The target is an acylphosphatase from Planctomycetota.

Target sequence: MNIPTVRYVVRFHGEVQGVGFRANALSQSAGLAVRGFVRNESDGSVQLDVVGVERDLRELVARIEASMKPNIDYQETEKLPSEDRPDEFRIRFS

Starting antibody Fv, numbered sequentially along each chain: VH: EVQLVQSGAEVKKPGSSVKVSCKASGGTFRKLLISWVRQAPGQGLEWMGAILPIRRTTNYAQKFQGRVTITADESTSTAYMELSSLRSEDTAVYYCARSNMMIGSATYWGQGTLVTVSS VL: NFMLTQPHSVSESPGKTVTISCTRSSGDIQYHDVQWYQQRPGSAPTTVIYENDERPSGVPDRFSGSIDSSSNSASLTISGLKTEDEADYYCQSSERSSYSWIFGGGTKLTVL

Co-folded model of the target and the binder:
């Protein structure tokens, strides 16, 4: 029986662009079965859009929160139904 | 360590206003979502509104729109809730609570402030 | 907007297990985190569960939370029930964009 997957869309606000945020997010995904992307948004935020087992998604977000805490002013998380994606997590330029 | 300390109990007459303070210590005040919740005697919890100082965003429950004003003073790490045109049914314990929008963050509550509205 | 409905009261004997339900009237509960608060008489509420099933530091593991999408409900389960667990319990969920909180009506737990 497969463990169900879910989608998280997290938007990070603050001093988050031009500071290595996306590269850090990619590094923090090590050892986690996460599919999707991290992308700069035109409003100055960074969006994380990921699919996986919820425990892995929560761990990824927690790692990003801890490593980028001084740069994050606030964030918004949306939980959504899962979707099929290639088996990769990458920086996306849009 | 995060603590929320509220101002003391107040007795007010109908038609007057009350302003309750909530001083936050620990953490980064401007990044906290400070919510205000009241509880009338023998009743449940009722959300009144919230402020996120860094975003300068306030939101109010429709029931209190026009009577409640929530503000924050970052220099003193203090949030305020002012309720005007008081009625006897506004007699309640008023709580502030703090949270943030990060995953893994629990809510912490102030000790409560009793406001009694009597003629 | 939505409502959260709780039973008015529940009771159970020490050492047993009790479950308090919290049913969401609209929108899928699995996409909106549920918090649980304990309030003893004369005291401020305290968080016993956040984000559906997480315990704050200091909350015993006999407190657990869960959600069930098919019934659109959350549950607080207290095992090994103690007399000190006698309190009012509230569920709460929020609307992300407006920061507004919706509380359930509260459940009085009596330990007999």
């Amino acid at each position: 029986m497969n463990i169900p997957t879910v989608r998280y869309v997290v938007r990070f606000h603050g001093e988050v662009q031009g500071v290595g945020f996306r590269a850090n997010a990619l590094s923090q995904s090590a050892g986690l079965a996460v599919r999707g992307f991290v992308r700069n948004e035109s409003d100055g935020s960074v969006q994380l859009d990921v699919v996986g087992v919820e425990r892995d998604l929560r761990e990824l977000v927690a790692r990003i929160e801890a490593s980028m805490k001084p740069n994050i002013d606030y964030q918004e998380t949306e939980k959504l139904p899962s979707e099929d994606r290639p088996d990769e997590f990458r920086i996306r330029f849009s | 360590e995060v603590q929320l300390v509220q101002s003391g109990a107040e007795v007010k007459k109908p038609g007057s206003s009350v302003k309750v303070s909530c001083k936050a210590s620990g953490g980064t005040f401007r990044k906290l979502l400070i919510s205000w919740v009241r509880q009338a005697p023998g009743q449940g919890l009722e959300w009144m509104g919230a402020i996120l100082p860094i975003r300068r965003t306030t939101n109010y429950a429709q029931k209190f729109q026009g009577r409640v004003t929530i503000t924050a003073d970052e220099s003193t790490s203090t949030a305020y809730m002012e309720l005007s045109s008081l009625r006897s049914e506004d007699t309640a314990v008023y709580y502030c609570a703090r949270s943030n929008m990060m995953i893994g963050s629990a809510t912490y509550w102030g000790q409560g402030t009793l406001v009694t509205v009597s003629s | 907007n939505f409502m959260l409905t709780q039973p008015h009261s529940v009771s159970e004997s020490p050492g047993k297990t009790v479950t308090i339900s919290c049913t969401r009237s609209s929108g899928d509960i699995q996409y909106h985190d549920v918090q649980w608060y304990q309030q003893r008489p004369g005291s401020a509420p305290t968080t016993v569960i956040y984000e559906n099933d997480e315990r704050p530091s200091g909350v015993p593991d006999r407190f657990s939370g869960s959600i069930d999408s098919s019934s659109n409900s959350a549950s607080l389960t207290i095992s090994g029930l103690k007399t000190e667990d006698e309190a009012d319990y509230y569920c709460q969920s929020s609307e992300r964009s407006s920061y507004s909180w919706i509380f359930g009506g509260g459940t009085k737990l009596t330990v007999l």

Every structure and every effect on binding described here is predicted by computation, not measured.

## Step 1: Heavy 55

Heavy R55->I, in CDR-H2, comes out level in the prediction, so the starting design remains the parent, the best design so far. Arginine packs against and hydrogen-bonds to target Y74 and forms a salt bridge with target E76. Isoleucine keeps only the packing, suggesting that the polar contacts add little.

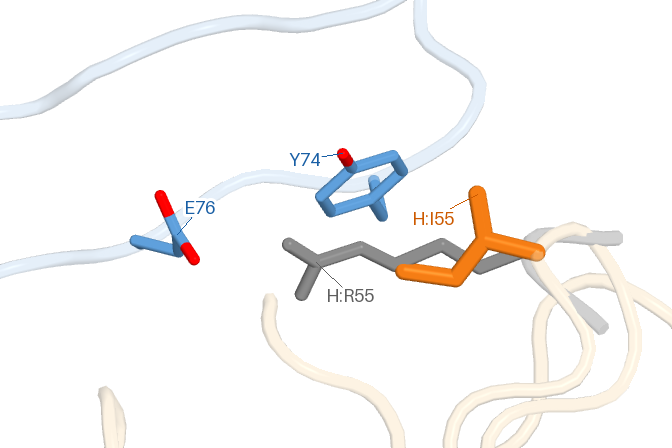
Heavy R55->I beside target Y74 and E76, with the old side chain gray, the new one orange and target residues blue. These views use one predicted model apiece and draw its polar contacts as dashes; some don't hold up in repeat predictions, and the text doesn't count them.

## Step 2: Heavy 103

With heavy I103->D, in CDR-H3, the design comes out far behind in the prediction. Isoleucine rests against target R58 and V61 on a helix, its backbone hydrogen-bonded to target E65. The variant cannot be placed reliably, but a carboxylate probably suits neither the nonpolar patch nor the nearby glutamate.

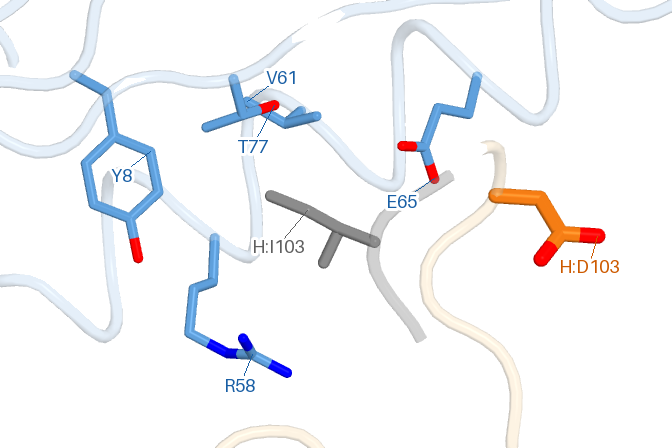
Heavy I103->D overlaid on the parent's pose, near target R58, V61 and E65.

## Step 3: Heavy 54 and light 31, 33, 52

Heavy I54->P with light Y31->R, D33->E and N52->S falls far behind in the prediction. In the parent, heavy I54 touches target D73, light Y31 covers target V6, K79, L80 and P81, and light D33 pairs with target K79, which light N52 only grazes. The variant has no dependable pose, and no single mutation can be blamed.

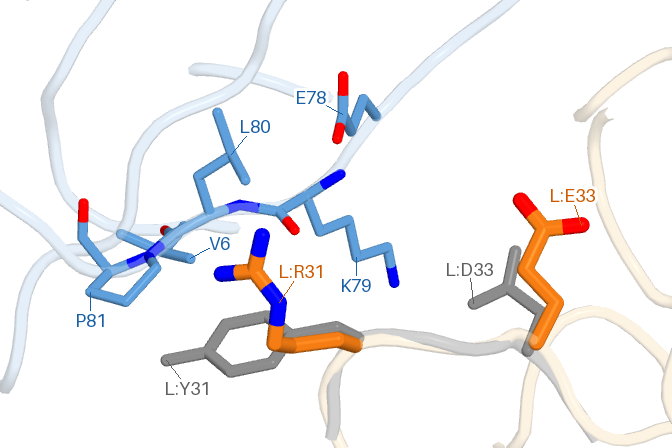
Light Y31->R and D33->E overlaid on the parent's pose, near target V6, K79, L80 and P81.

## Step 4: Heavy 55, 103 and light 33, 51

Combining heavy R55->T and I103->Y with light D33->G and E51->D puts the design far behind in the prediction. The parent's light D33 and E51 form salt bridges with target K79 and R58, respectively. Glycine cannot make such a bridge, aspartate has less reach and tyrosine may crowd the helix, though an uncertain pose leaves these explanations untested.

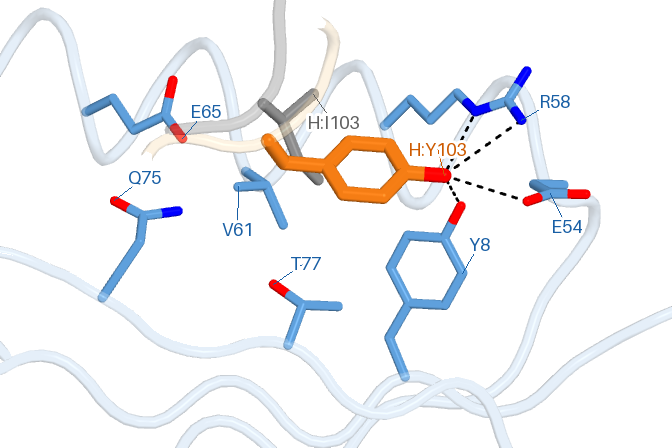
Heavy I103->Y near target Y8, R58, V61 and E65.

## Step 5: Heavy 55

The prediction puts heavy R55->S level with the parent, which is kept. Serine still touches target Y74 but gives up the hydrogen bond to it and the salt bridge to target E76. As with isoleucine, arginine's charge appears dispensable.

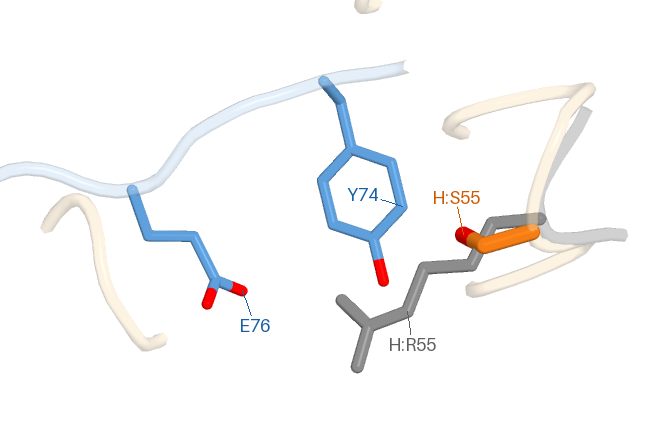
Heavy R55->S beside target Y74 and E76.

## Step 6: Light 31

Light Y31->N, in CDR-L1, comes out far behind in the prediction. Tyrosine spreads across target V6, K79, L80 and P81, whereas asparagine reaches only K79. A small polar amide apparently cannot replace a broad ring over this largely nonpolar surface.

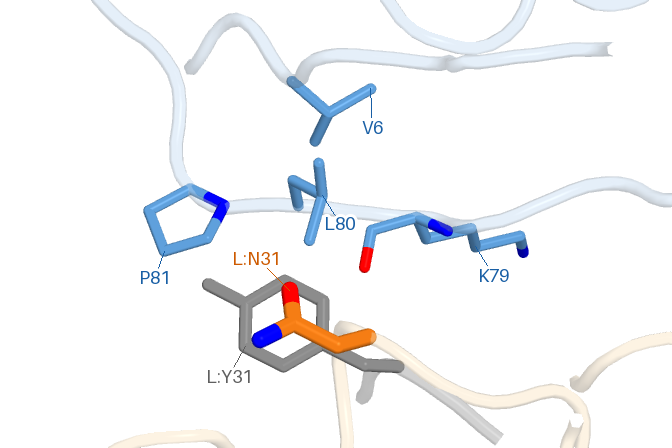
Light Y31->N beside target V6, K79, L80 and P81.

## Step 7: Heavy 52

Heavy L52->E, in CDR-H2, lands far behind the parent in the prediction. Leucine lies against target Y74, while the glutamate variant finds no convincing placement. Burying a charge against that ring is a likely cost.

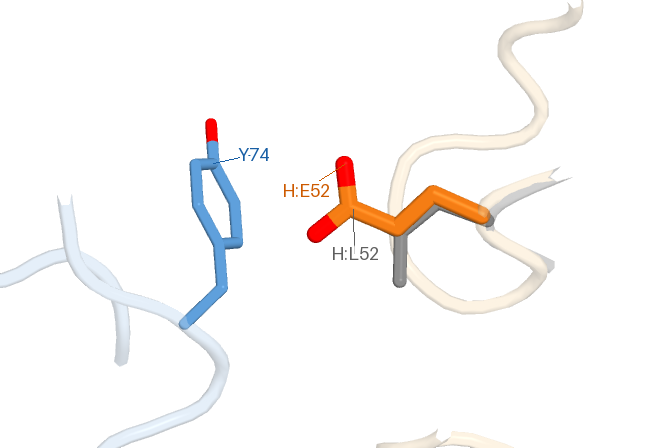
Heavy L52->E overlaid on the parent's pose, beside target Y74.

## Step 8: Heavy 55, 102, 103 and light 33

Together, heavy R55->K, M102->L and I103->M and light D33->G come out behind in the prediction. Lysine keeps the bridge to target E76 but loses the hydrogen bond to target Y74. Leucine preserves packing against target E65 and Q75, and the new methionine extends its position's reach to target Y8 and T77. Glycine drops the bridge to target K79, a loss that may outweigh the added packing but is not tested alone.

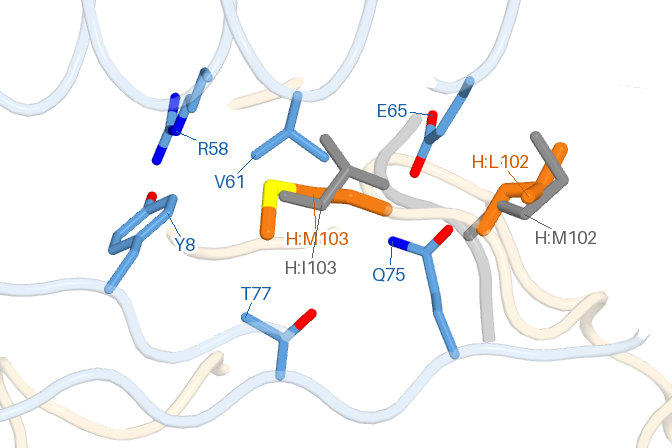
Heavy I103->M and M102->L near target Y8, R58, V61, E65, Q75 and T77.

## Step 9: Heavy 55, 103 and light 31, 52

Heavy R55->E and I103->V, joined by light Y31->Q and N52->Q, leave the design far behind in the prediction. No trustworthy pose emerges. Step 6 makes the loss of light Y31 a plausible cause, and the new glutamate may also repel target E76, the arginine's former partner.

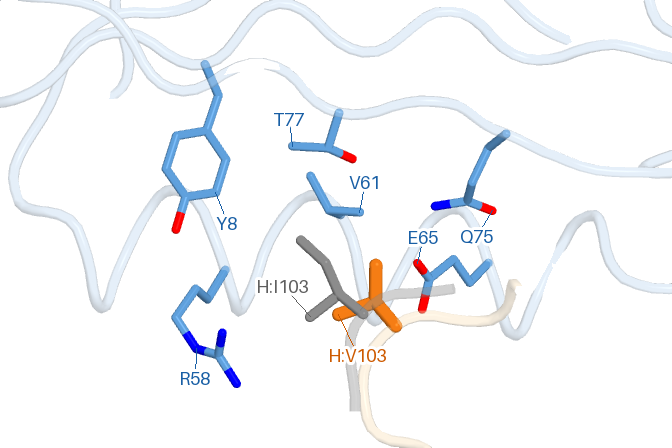
Heavy I103->V overlaid on the parent's pose, near target R58, V61 and E65.

## Step 10: Heavy 52

Heavy L52->F comes out ahead in the prediction and becomes the parent. Like leucine, phenylalanine packs against target Y74, and heavy I54 now meets that ring too. Considered alongside the glutamate of step 7, this suggests that the site prefers a broad nonpolar partner.

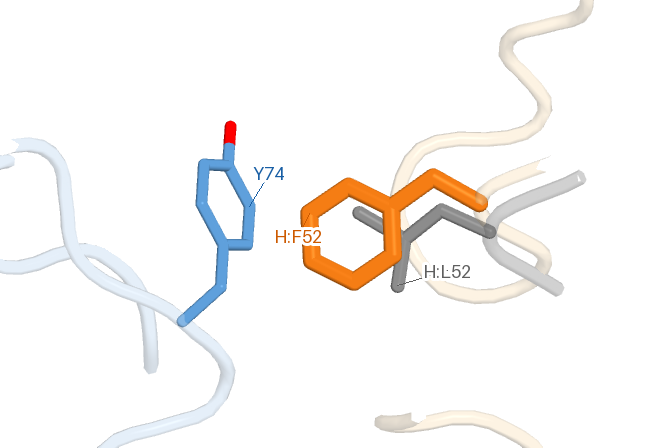
Heavy L52->F beside target Y74.

## Step 11: Heavy 31, 55 and light 31, 54

With heavy K31->N and R55->F plus light Y31->G and E54->Q, the design drops far behind in the prediction. In the parent, heavy K31 hydrogen-bonds to the backbone of target I72, and light E54 pairs with target R58. The variant's contacts are too uncertain to read, though removing the ring of light Y31 is again a suspect.

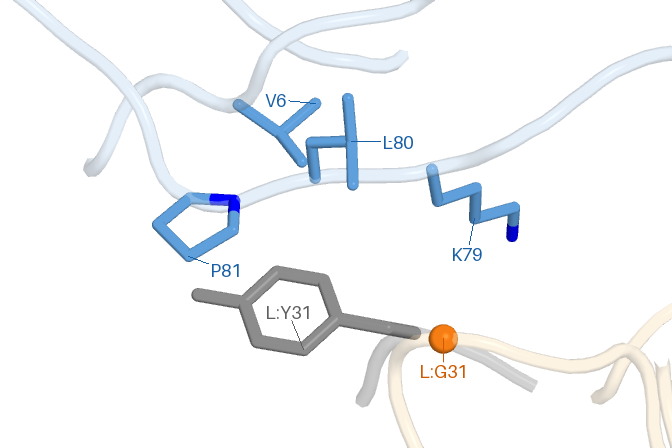
Light Y31->G overlaid on the parent's pose, near target V6, K79, L80 and P81.

## Step 12: Light 54

Light E54->F, in CDR-L2, moves ahead in the prediction and is carried forward. A salt bridge with target R58 gives way to packing, plausibly because aromatic faces pair well with arginine's flat, charged group. Shifts in CDR-H3 may also contribute: heavy M101 gains contact with target Y74 and a backbone hydrogen bond with target Q75, and heavy M102 reaches target I72, although heavy I103 leaves target Y8.

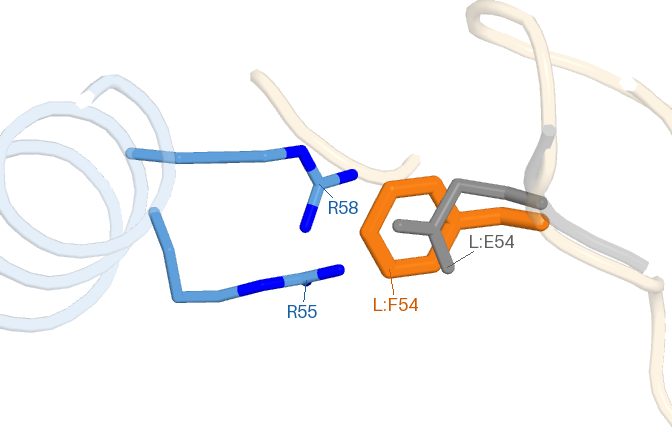
Light E54->F beside target R55 and R58.

## Step 13: Heavy 100, 104, 106 and light 97

Heavy N100->R, G104->F and A106->E with light S97->P come out ahead in the prediction, and all enter the parent. Where glycine only brushes target R58, phenylalanine lies against target R58 and A62. Heavy R100 just skims target I72 and D73, while heavy E106 and light P97, like their predecessors, make no lasting contact.

Elsewhere, light D53 takes over light E51's salt bridge to target R58, and hydrogen bonds to the backbone of target I72 and T77 disappear. The new ring is a tempting explanation for the gain, but the credit belongs to the group.

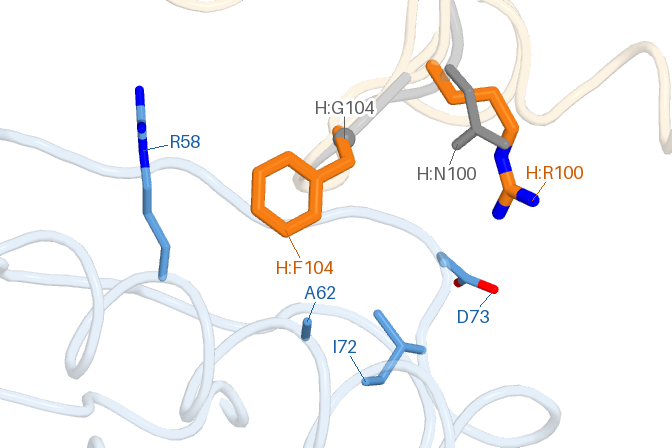
Heavy G104->F and N100->R with target R58, A62, I72 and D73.

## Step 14: Heavy 54

Heavy I54->V draws level in the prediction and is not adopted. Valine maintains the packing against target D73 and Y74, so isoleucine's extra carbon seems unnecessary. Polar contacts gained at target I72 and D73 may offset others lost at target R58.

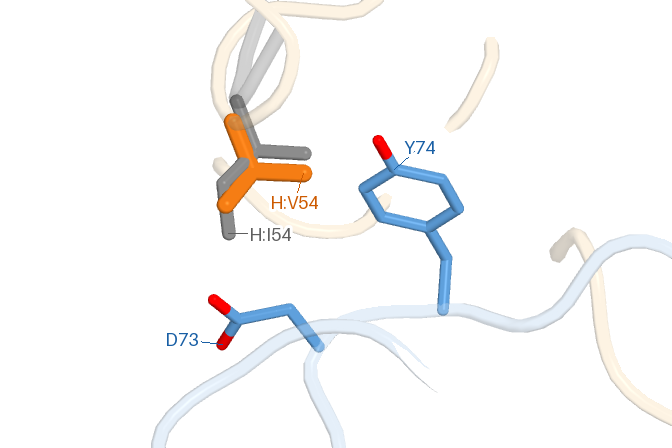
Heavy I54->V beside target D73 and Y74.

## Step 15: Heavy 52 and light 52, 54, 96

The prediction places heavy F52->W with light N52->G, F54->W and R96->S far behind the parent. The tryptophans retain packing against target Y74 and R58, respectively, and glycine gives up only glancing contacts. Serine loses the arginine's packing and salt bridge with target E78, while heavy M101 loses its backbone bond to target Q75. Either these losses or tryptophan's bulk could be responsible.

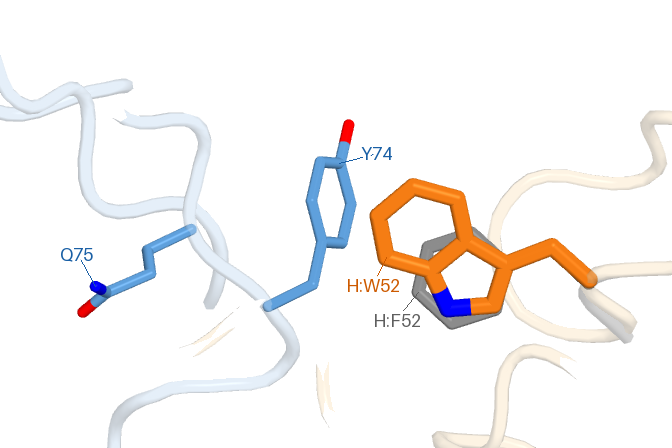
Heavy F52->W beside target Y74 and Q75.

## Step 16: Light 54

Light F54->Y comes out about even in the prediction, so phenylalanine stays. Tyrosine keeps the packing against target R58 and adds a hydrogen bond, while the salt bridge to that arginine passes from light D53 back to light E51. The ring seems to matter more than the hydroxyl.

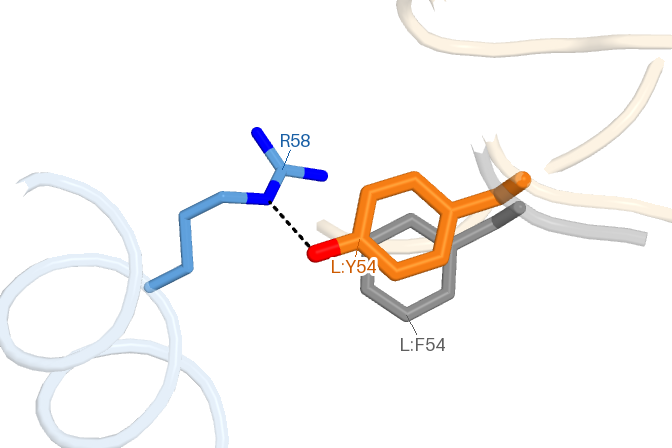
Light F54->Y beside target R58.

## Step 17: Heavy 31

With heavy K31->R, in CDR-H1, the prediction is level and the parent stands. Arginine preserves the packing and salt bridge with target D73 and adds hydrogen bonds to the backbone of target P70 and I72. The contacts do not explain why this brings no gain.

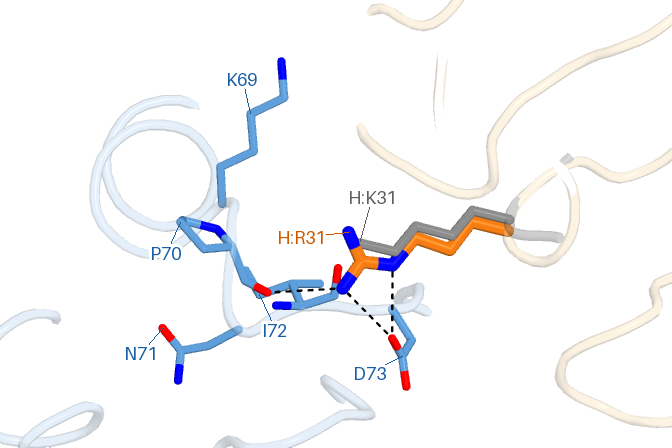
Heavy K31->R beside target P70, I72 and D73.

## What the predictions favor

The best design is the parent formed in step 13, which comes out far ahead of the start in the prediction and has a confidently modelled interface. It carries heavy L52->F, N100->R, G104->F and A106->E, with light E54->F and S97->P.

Final sequence: VH: EVQLVQSGAEVKKPGSSVKVSCKASGGTFRKLLISWVRQAPGQGLEWMGAIFPIRRTTNYAQKFQGRVTITADESTSTAYMELSSLRSEDTAVYYCARSRMMIFSETYWGQGTLVTVSS VL: NFMLTQPHSVSESPGKTVTISCTRSSGDIQYHDVQWYQQRPGSAPTTVIYENDFRPSGVPDRFSGSIDSSSNSASLTISGLKTEDEADYYCQSSERPSYSWIFGGGTKLTVL

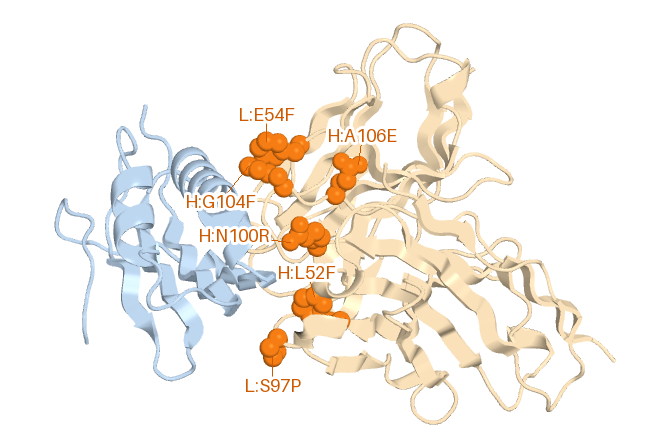
The final complex, with the target pale blue, the binder pale orange and side chains that differ from the start as orange spheres.

Along the target's strands, the predictions favor aromatic rings: tyrosine at light 31 over target V6 and K79 to P81, and phenylalanine at heavy 52 against target Y74. On the helix, they favor phenylalanine or tyrosine at light 54 against target R58, and a nonpolar residue such as isoleucine at heavy 103 against target V61. Heavy M101, M102 and F104 extend this packing, though none is tested alone.

Complementary charges accompany the packing, with heavy K31 and light D33, D53 and R96 meeting target D73, K79, R58 and E78, respectively. Their individual worth is unresolved. There is room to vary heavy 55, which accepts isoleucine or serine, while heavy 54 accepts valine and heavy 31 arginine.

The predictions argue most clearly against trading light Y31 for a small polar residue or placing an acid at heavy 52 or 103. Extra hydrogen bonds alone bring no computed advantage here, whereas well-placed aromatic packing does.